# Variants of a nanobody against ribosomal protein bL21

The target is the bacterial large ribosomal subunit protein bL21.

Target sequence: MIFKGTIMLAVFENGSKQYKVSVGDLIKIDQIDSPEGSKISFDKILMAFDDKNTELNSTKLSKMKVTGTIKRHGKHKKISVIKFKRRKHYMRSHGHKQSFTEIKIESIK

Starting nanobody, numbered sequentially along the chain: QLQLVESGGGLVQAGGSMRLSCAASRNIADYSVGWHRQAPGKQRELVAKIYDGMIIWADSVKGRFTISRDNTKNTVYLQMNSLKVEDTAVYYCAARLSSYGEKYWGQGTQVTVSS

Here is the predicted structure of the unmutated complex.
Amino acid sequence: MIFKGTIMLAVFENGSKQYKVSVGDLIKIDQIDSPEGSKISFDKILMAFDDKNTELNSTKLSKMKVTGTIKRHGKHKKISVIKFKRRKHYMRSHGHKQSFTEIKIESIK
Amino acid sequence: QLQLVESGGGLVQAGGSMRLSCAASRNIADYSVGWHRQAPGKQRELVAKIYDGMIIWADSVKGRFTISRDNTKNTVYLQMNSLKVEDTAVYYCAARLSSYGEKYWGQGTQVTVSS
Repeated sequence: MIFKGTIMLAVFENGSKQYKVSVGDLIKIDQIDSPEGSKISFDKILMAFDDKNTELNSTKLSKMKVTGTIKRHGKHKKISVIKFKRRKHYMRSHGHKQSFTEIKIESIK
Repeated sequence: QLQLVESGGGLVQAGGSMRLSCAASRNIADYSVGWHRQAPGKQRELVAKIYDGMIIWADSVKGRFTISRDNTKNTVYLQMNSLKVEDTAVYYCAARLSSYGEKYWGQGTQVTVSS
């Protein structure tokens, strides 16, 4: 069966986090080890709404995918500027910046 | 220790299709499993991988290759359609438990696409 409506919004799950997306969005997810330009799809869809604001049932959700392109990798900007004196061992354990992968959402179908 | 054995490679005409299989020696449901390839004189590159409902593939194989997984057989497949001469390479299966841990490699299977 071919779904005919346009999906306006979907929520997918990846890495124990949920992401609310529409086609055209740029989102940041936890870093993944894959080159820029790679294509990516997610099939763990928790909910979706069509262009008539009708929630899709679980049967349709199980057949859906959110697809996008990996645009870049980066690190989150620190919110707090607190400088700590640190022993060498402690800094090695906590010195890593949180990393993300930025994805352009290209389709939800 | 996880062992990976690739099969299904060989000679194929351009425009043809081929399916590679990667059989694992144990359950791989929690592994990221995928395919890399290495053409002569080139570095090994990612082709496609699958993990927990996420699929990643190289732009160069978009629309032509499909990765799938059968956890009941501990096997991952790469269906290759519309093959091009530039797809000629040794194809390796690789697996890693989550984002960390040791990456396991198969011995590779040759795919040769003739014009």

All structures and binding outcomes here are computed predictions, and none has been tested by experiment.

Step 1. Versus the starting design, I55Y is predicted to bind far better. This CDR2 residue makes a backbone-to-backbone hydrogen bond with S41, in a strand of the target, whether it is isoleucine or tyrosine. Elsewhere, binder D59 loses its packing and salt bridge with target K39, so the contacts do not explain the gain. The variant becomes the template, the best design so far, on which further edits are made.

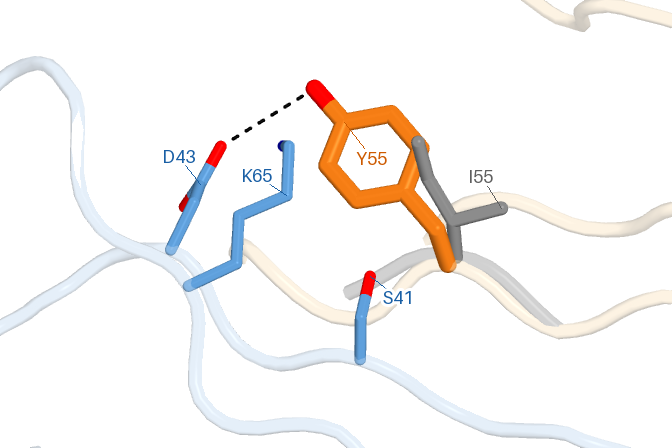
I55Y beside target S41, D43 and K65, with the old side chain in gray, the new one in orange and target residues in blue. Here and below, any dashes link polar atoms that lie close in one sampled model; the discussion ignores those that don't recur across predictions.

Step 2. Under R96W, interaction with the target is predicted to be strongly disfavoured. In the template, R96 of CDR3 forms a salt bridge with D33 in a target loop. With tryptophan there, the binder cannot be placed reliably, so its new contacts are unknown. Losing the positive charge, adding a bulky ring, or both may be responsible. The template keeps R96.

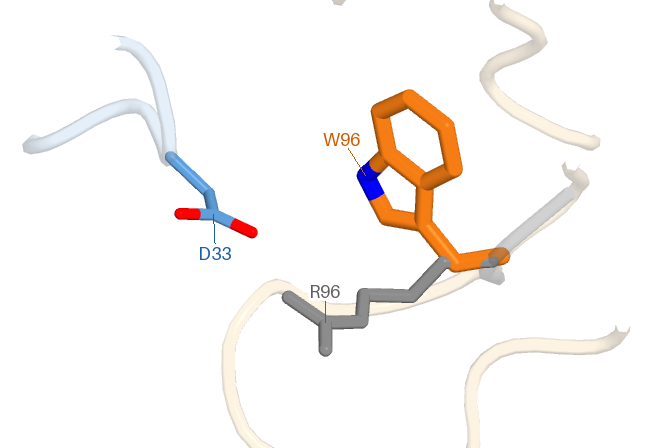
R96W near target D33, with the variant laid onto the template's pose.

Step 3. For Y55T, we would expect binding to be weaker than the template's. Threonine preserves the backbone hydrogen bond to target S41, and binder D59 regains its salt bridge with target K39, neither of which accounts for a loss. Since threonine and isoleucine both trail tyrosine, the position may prefer an aromatic ring to a small branched side chain. Y55 stays.

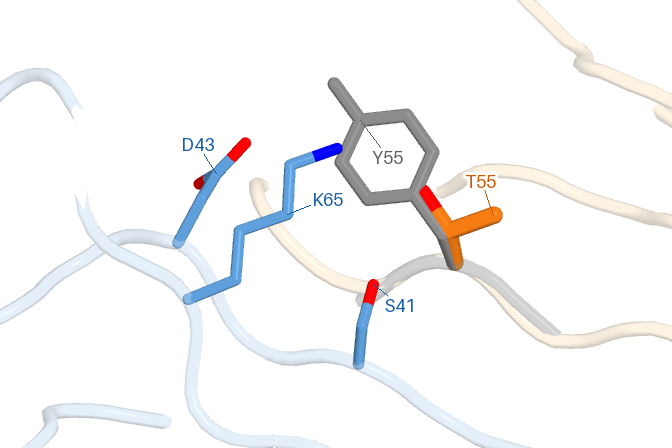
Y55T with target S41, D43 and K65.

Step 4. Compared with the template, G53D binds far worse in the prediction. The CDR2 glycine makes a backbone hydrogen bond with target D43, whereas the aspartate variant yields no dependable model of the complex. A plausible cause is repulsion, because the edit would bring a carboxylate close to the acidic target residues D43 and E13. It is not carried forward.

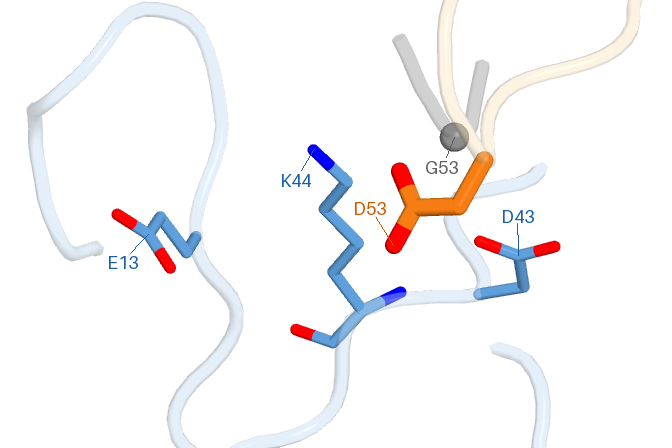
G53D laid onto the template's pose, near target E13, D43 and K44.

Step 5. With I56A, the modelled interaction is heavily disfavoured. I56 of CDR2 rests against target S34 and I40, while alanine only grazes S34, K39 and I40. Binder K49 also loses its hydrogen bond to target S34, and new packing by binder L46 and Y51, against target S34 and G15 respectively, does not compensate. A lone methyl group probably leaves this site underfilled, and the template retains isoleucine.

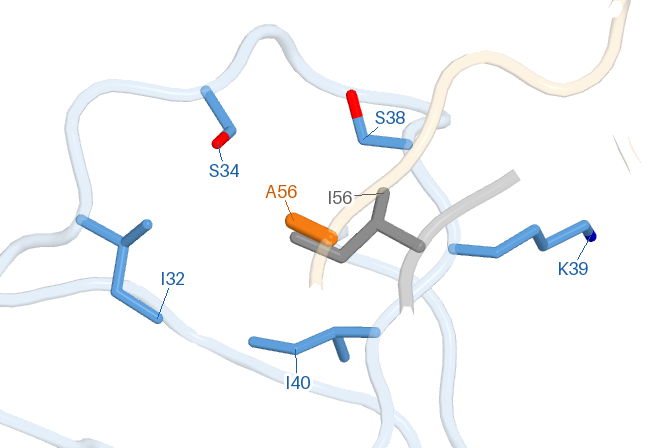
I56A among target I32, S34, S38, K39 and I40.

Step 6. For G53H/S99L, we would expect much stronger binding than the template's. H53 keeps the backbone bond to target D43, adds hydrogen bonds with D43 and N14, and lies against K44. In CDR3, S99 only brushes target Q31, and L99 is similarly light against D30, Q31 and I32. Binder L46, I56 and R96 gain packing with target S34, I32 and D33 respectively, while binder D52 loses its salt bridge to target K44. Histidine, whose ring can both hydrogen-bond and pack, suits these charged loop residues, though the shares of the two edits cannot be separated. Both enter the template.

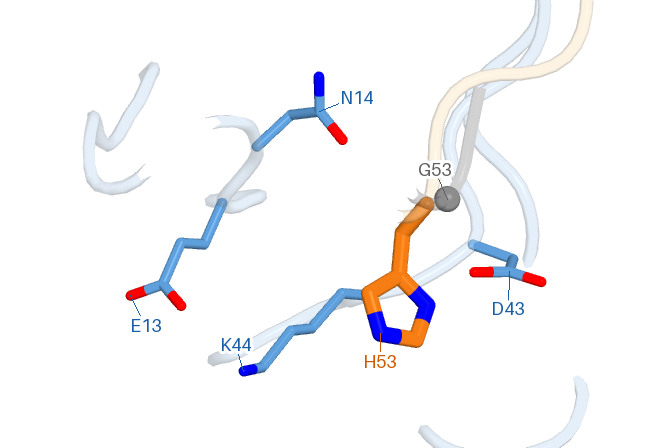
G53H with target E13, N14, D43 and K44.

Step 7. Versus the new template, I56Q is predicted to bind worse. Isoleucine fits against target I32, S34 and I40; glutamine keeps only the I40 packing and hydrogen-bonds to S34 and S38. Despite some new contacts elsewhere, binder W57 loses its backbone bond with target K39, and binder L46 leaves target S34 and P35. The longer, polar side chain seems to find partners at its neighbours' expense, and the edit is dropped.

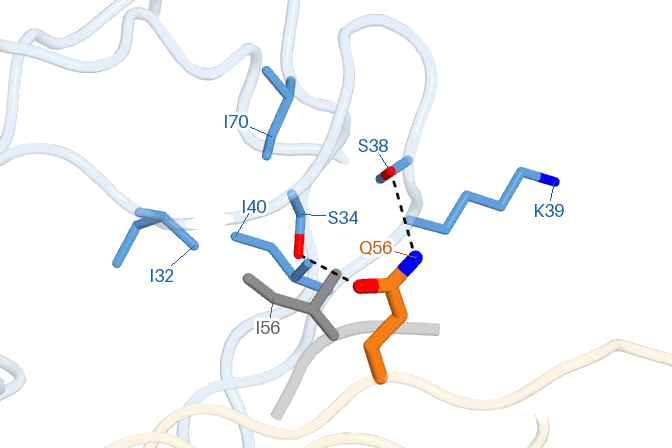
I56Q among target I32, S34, S38, K39 and I40.

Step 8. Under H53G/W57Y, interaction with the target is computed to be disfavoured. Glycine retains the backbone bond to target D43 but gives up histidine's other contacts with N14, D43 and K44. In the same CDR, Y57 keeps the backbone bond to target K39 without the packing that tryptophan makes across K39, I40 and S41. Binder Y51 and D52 pick up hydrogen bonds with target N14, apparently too little to replace the lost ring contacts. Either edit could be responsible, and neither is kept.

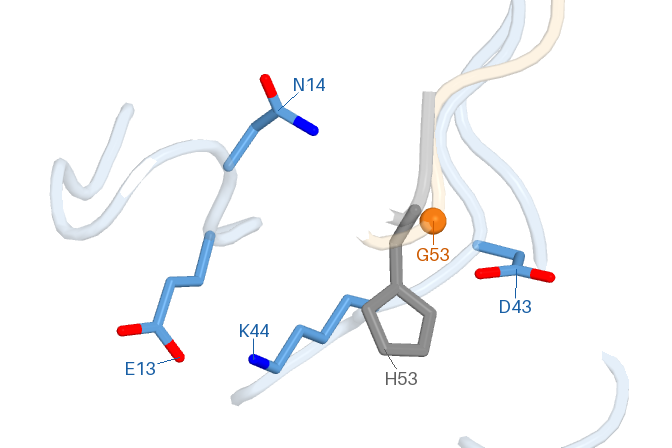
H53G with target E13, N14, D43 and K44.

Step 9. For H53G/I56V/W57Y/S98G, the expected binding is weaker than the template's. Positions 53 and 57 are again reduced to their backbone bonds, and valine reaches target I40 but no longer I32 or S34. CDR3 position 98 has no lasting contact as serine or glycine. Salt bridges from binder D52 and D59 to target K44 and K39 return without rescuing the variant. The outcome resembles step 8, suggesting that the two extra edits matter little here. The template stands.

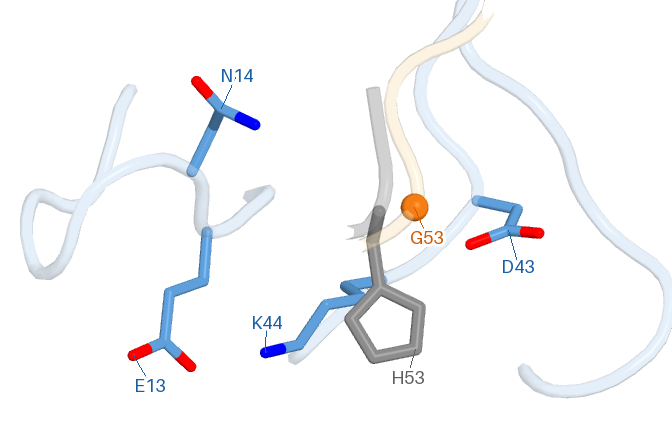
The H53G edit of this variant, beside target E13, N14, D43 and K44.

Step 10. Against the template, H53Y/Y55S/I56M/L99Y is modelled as binding far worse. Y53 preserves most of histidine's contacts but lacks its additional hydrogen bond to target D43. S55 loses the packing that Y55 makes with D43 in this template, methionine loses target I32, and binder K49 no longer bonds to target S34. Y99 does gain a hydrogen bond to target Q31 and packing with Q31 and D33. The CDR2 losses probably outweigh that gain, although no single edit can be blamed. All four are discarded.

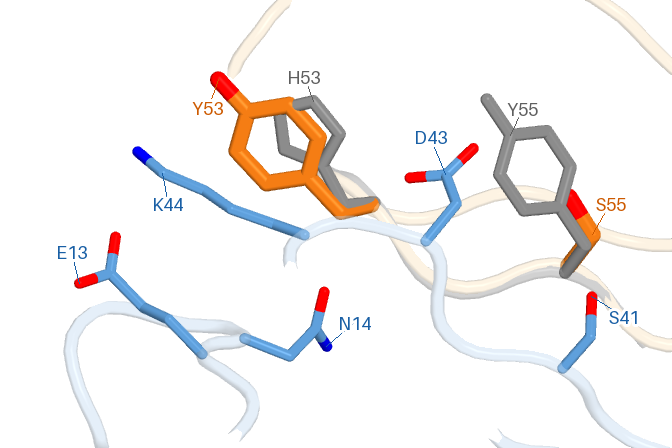
H53Y and Y55S with target E13, N14, S41, D43 and K44.

Step 11. Under I56V alone, the predicted interaction is essentially unaffected. Valine stays against target I40 while losing I32 and S34. Elsewhere, binder Y100 gains packing with target D30, and binder R96 loses it with target D33. Set beside the alanine result, this suggests that a beta-branched side chain seated on I40 supplies most of what the site needs. With no clear gain, the template keeps I56.

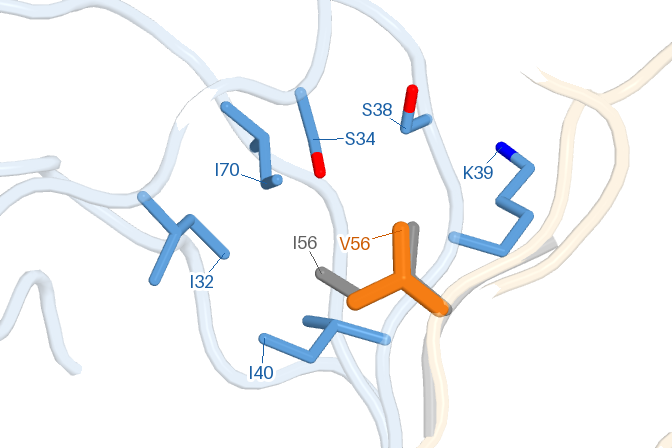
I56V among target I32, S34, S38, K39 and I40.

Step 12. For I56D/W57E, we would expect far weaker binding than the template's. The original pair covers target I32, S34 and the strand from K39 to S41, but no trustworthy arrangement emerges for the acidic pair. Carboxylates are costly to strip of water and would be poor partners for target I32 and I40, which may explain the result even with target K39 nearby. Neither edit is adopted.

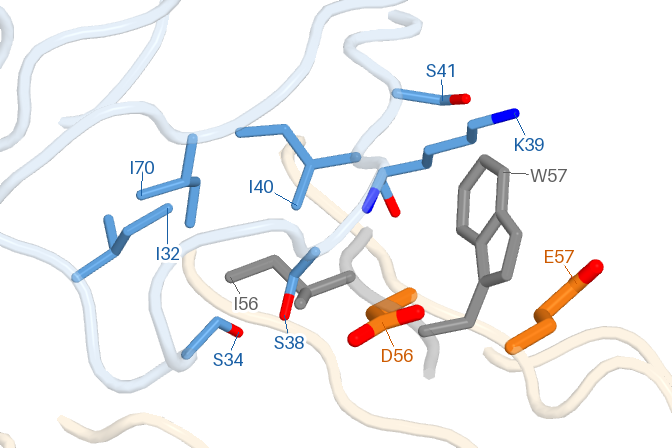
I56D and W57E with target I32, S34, K39, I40 and S41.

Step 13. Relative to the template, Y55I/W57Y is predicted to bind much worse. The backbone bonds to target S41 and K39 survive, but position 55 stops packing against target D43, and position 57 against K39, I40 and S41. Binder R96 also loses packing with target D33. In line with step 1, backbone pairing appears to need support from suitable side chains, though the cost of W57Y by itself remains unknown. Y55 and W57 are retained.

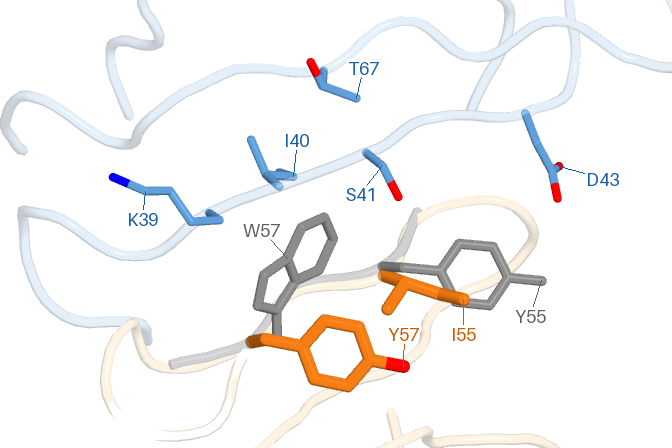
Y55I and W57Y with target K39, I40, S41, D43 and T67.

Step 14. With K49R/R96G, the computed interaction is disfavoured. Arginine at CDR2 position 49 reproduces lysine's hydrogen bonds to target S34 and the backbone of D33. Glycine, however, removes the salt bridge and packing between R96 and target D33. That aspartate also loses its salt bridge with binder K103 and now has the acidic binder E102 close by. Poorer charge pairing around D33 is the likeliest explanation, although the edits are not tested apart. The template is unchanged.

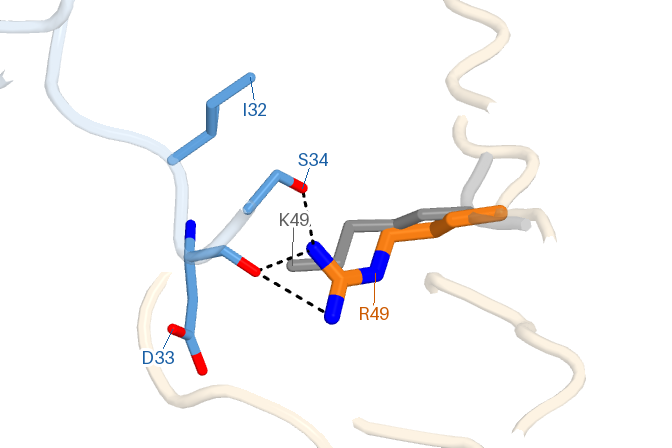
K49R with target I32, D33 and S34.

Step 15. For I56T, we would expect binding on par with the template's. Threonine loses target I32 but still sits against S34 and I40, and adds a hydrogen bond to S34. Binder K49 exchanges its hydrogen bonds for a salt bridge with target D33. Because threonine is beta-branched like valine and isoleucine, shape seems to count for more here than a wholly nonpolar surface. I56 remains in the template.

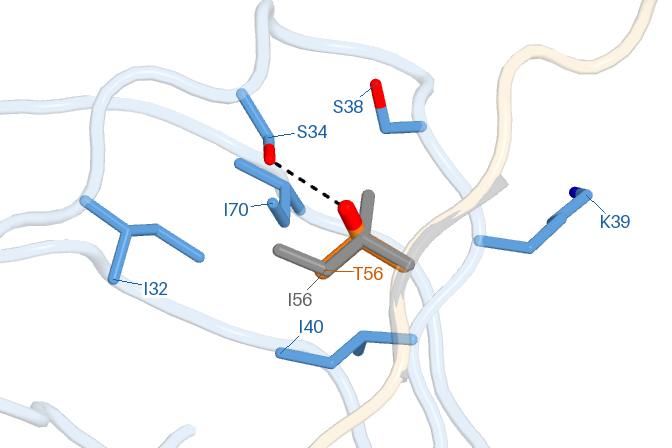
I56T among target I32, S34, S38, K39 and I40.

Step 16. Under K49N/Y51E/D52G/S98G, interaction with the target is predicted to be favoured. In the template, K49 hydrogen-bonds to target D33 and S34, Y51 skims target N14 and G15, and D52 rests against N14 and bonds to the backbone of G15. None of their replacements holds a persistent contact, and position 98 has none before or after. Binder H53 also loses its bond to target N14. These changes do not explain the improvement, which might instead come from altered loop conformations. The four edits are carried forward together.

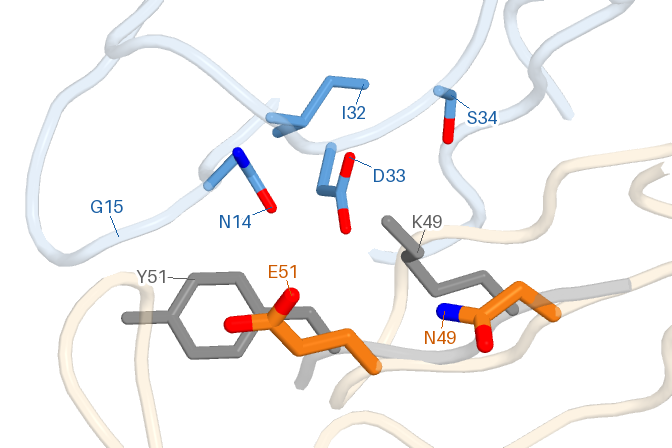
K49N and Y51E with target N14, G15, I32, D33 and S34.

Step 17. Versus this template, L99W is predicted to bind about equally well. Leucine here lies against target Q31, and tryptophan extends that packing to I32 and D33. The added coverage brings no evident benefit, perhaps because this largely polar stretch of loop offers little reward for a larger ring. L99 is kept.

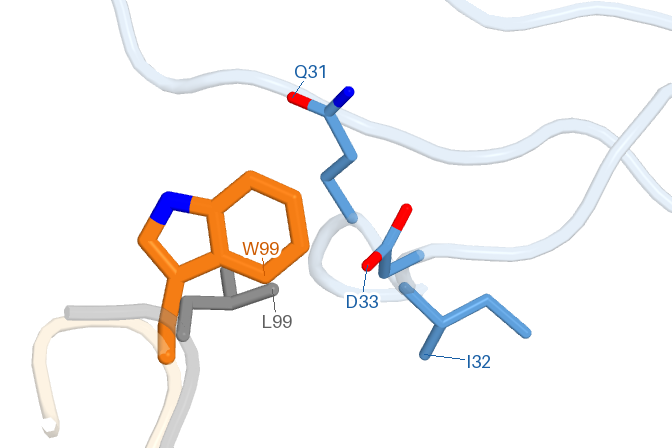
L99W with target Q31, I32 and D33.

The best design overall is the template from step 16, which differs from the start by K49N/Y51E/D52G/G53H/I55Y/S98G/S99L. It is predicted to bind far better than the starting nanobody, and its interface is modelled with confidence.

Final sequence: QLQLVESGGGLVQAGGSMRLSCAASRNIADYSVGWHRQAPGKQRELVANIEGHMYIWADSVKGRFTISRDNTKNTVYLQMNSLKVEDTAVYYCAARLGLYGEKYWGQGTQVTVSS

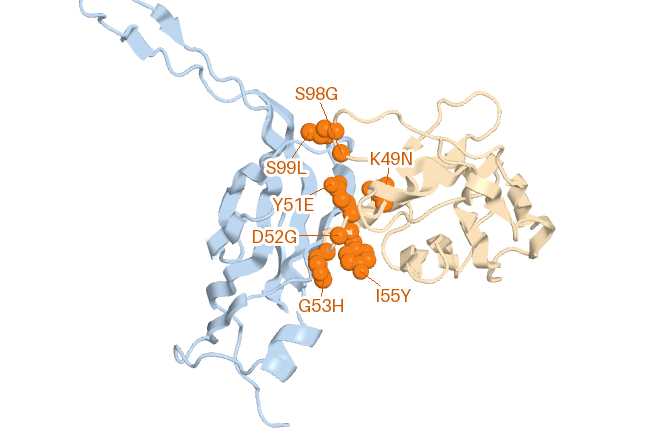
The whole final complex, with the target in pale blue, the binder in pale orange and the side chains that differ from the start as orange spheres.

Against this target, the predictions favour an interface carried by CDR2 positions 53 to 57, with the backbones of binder residues 53, 55 and 57 bonded to target D43, S41 and K39. The favoured designs have histidine at 53, engaging target D43 and K44, and tyrosine at 55, which outperforms isoleucine and threonine. Binder M54, never varied, lies against the hydrophobic target residues I32, I40 and F42. Position 56 calls for a beta-branched side chain on target I40, whether isoleucine, valine or threonine. Tryptophan at 57 spans target K39, I40, S41 and T67, and every variant replacing it fares worse, though always in company with other edits.

Around this core, the predictions favour positive charge facing target D33, supplied by binder R96 and K103. Framework L46 lies against target S34 and P35, and either leucine or tryptophan serves at binder position 99. The original contacts of binder positions 49, 51 and 52 appear dispensable, and the salt bridge from binder D59 to target K39 is a poor guide to the outcome. The changes to avoid, on these predictions, are aspartate at 53, acidic residues at 56 and 57 together, alanine or glutamine at 56, and giving up the arginine at 96.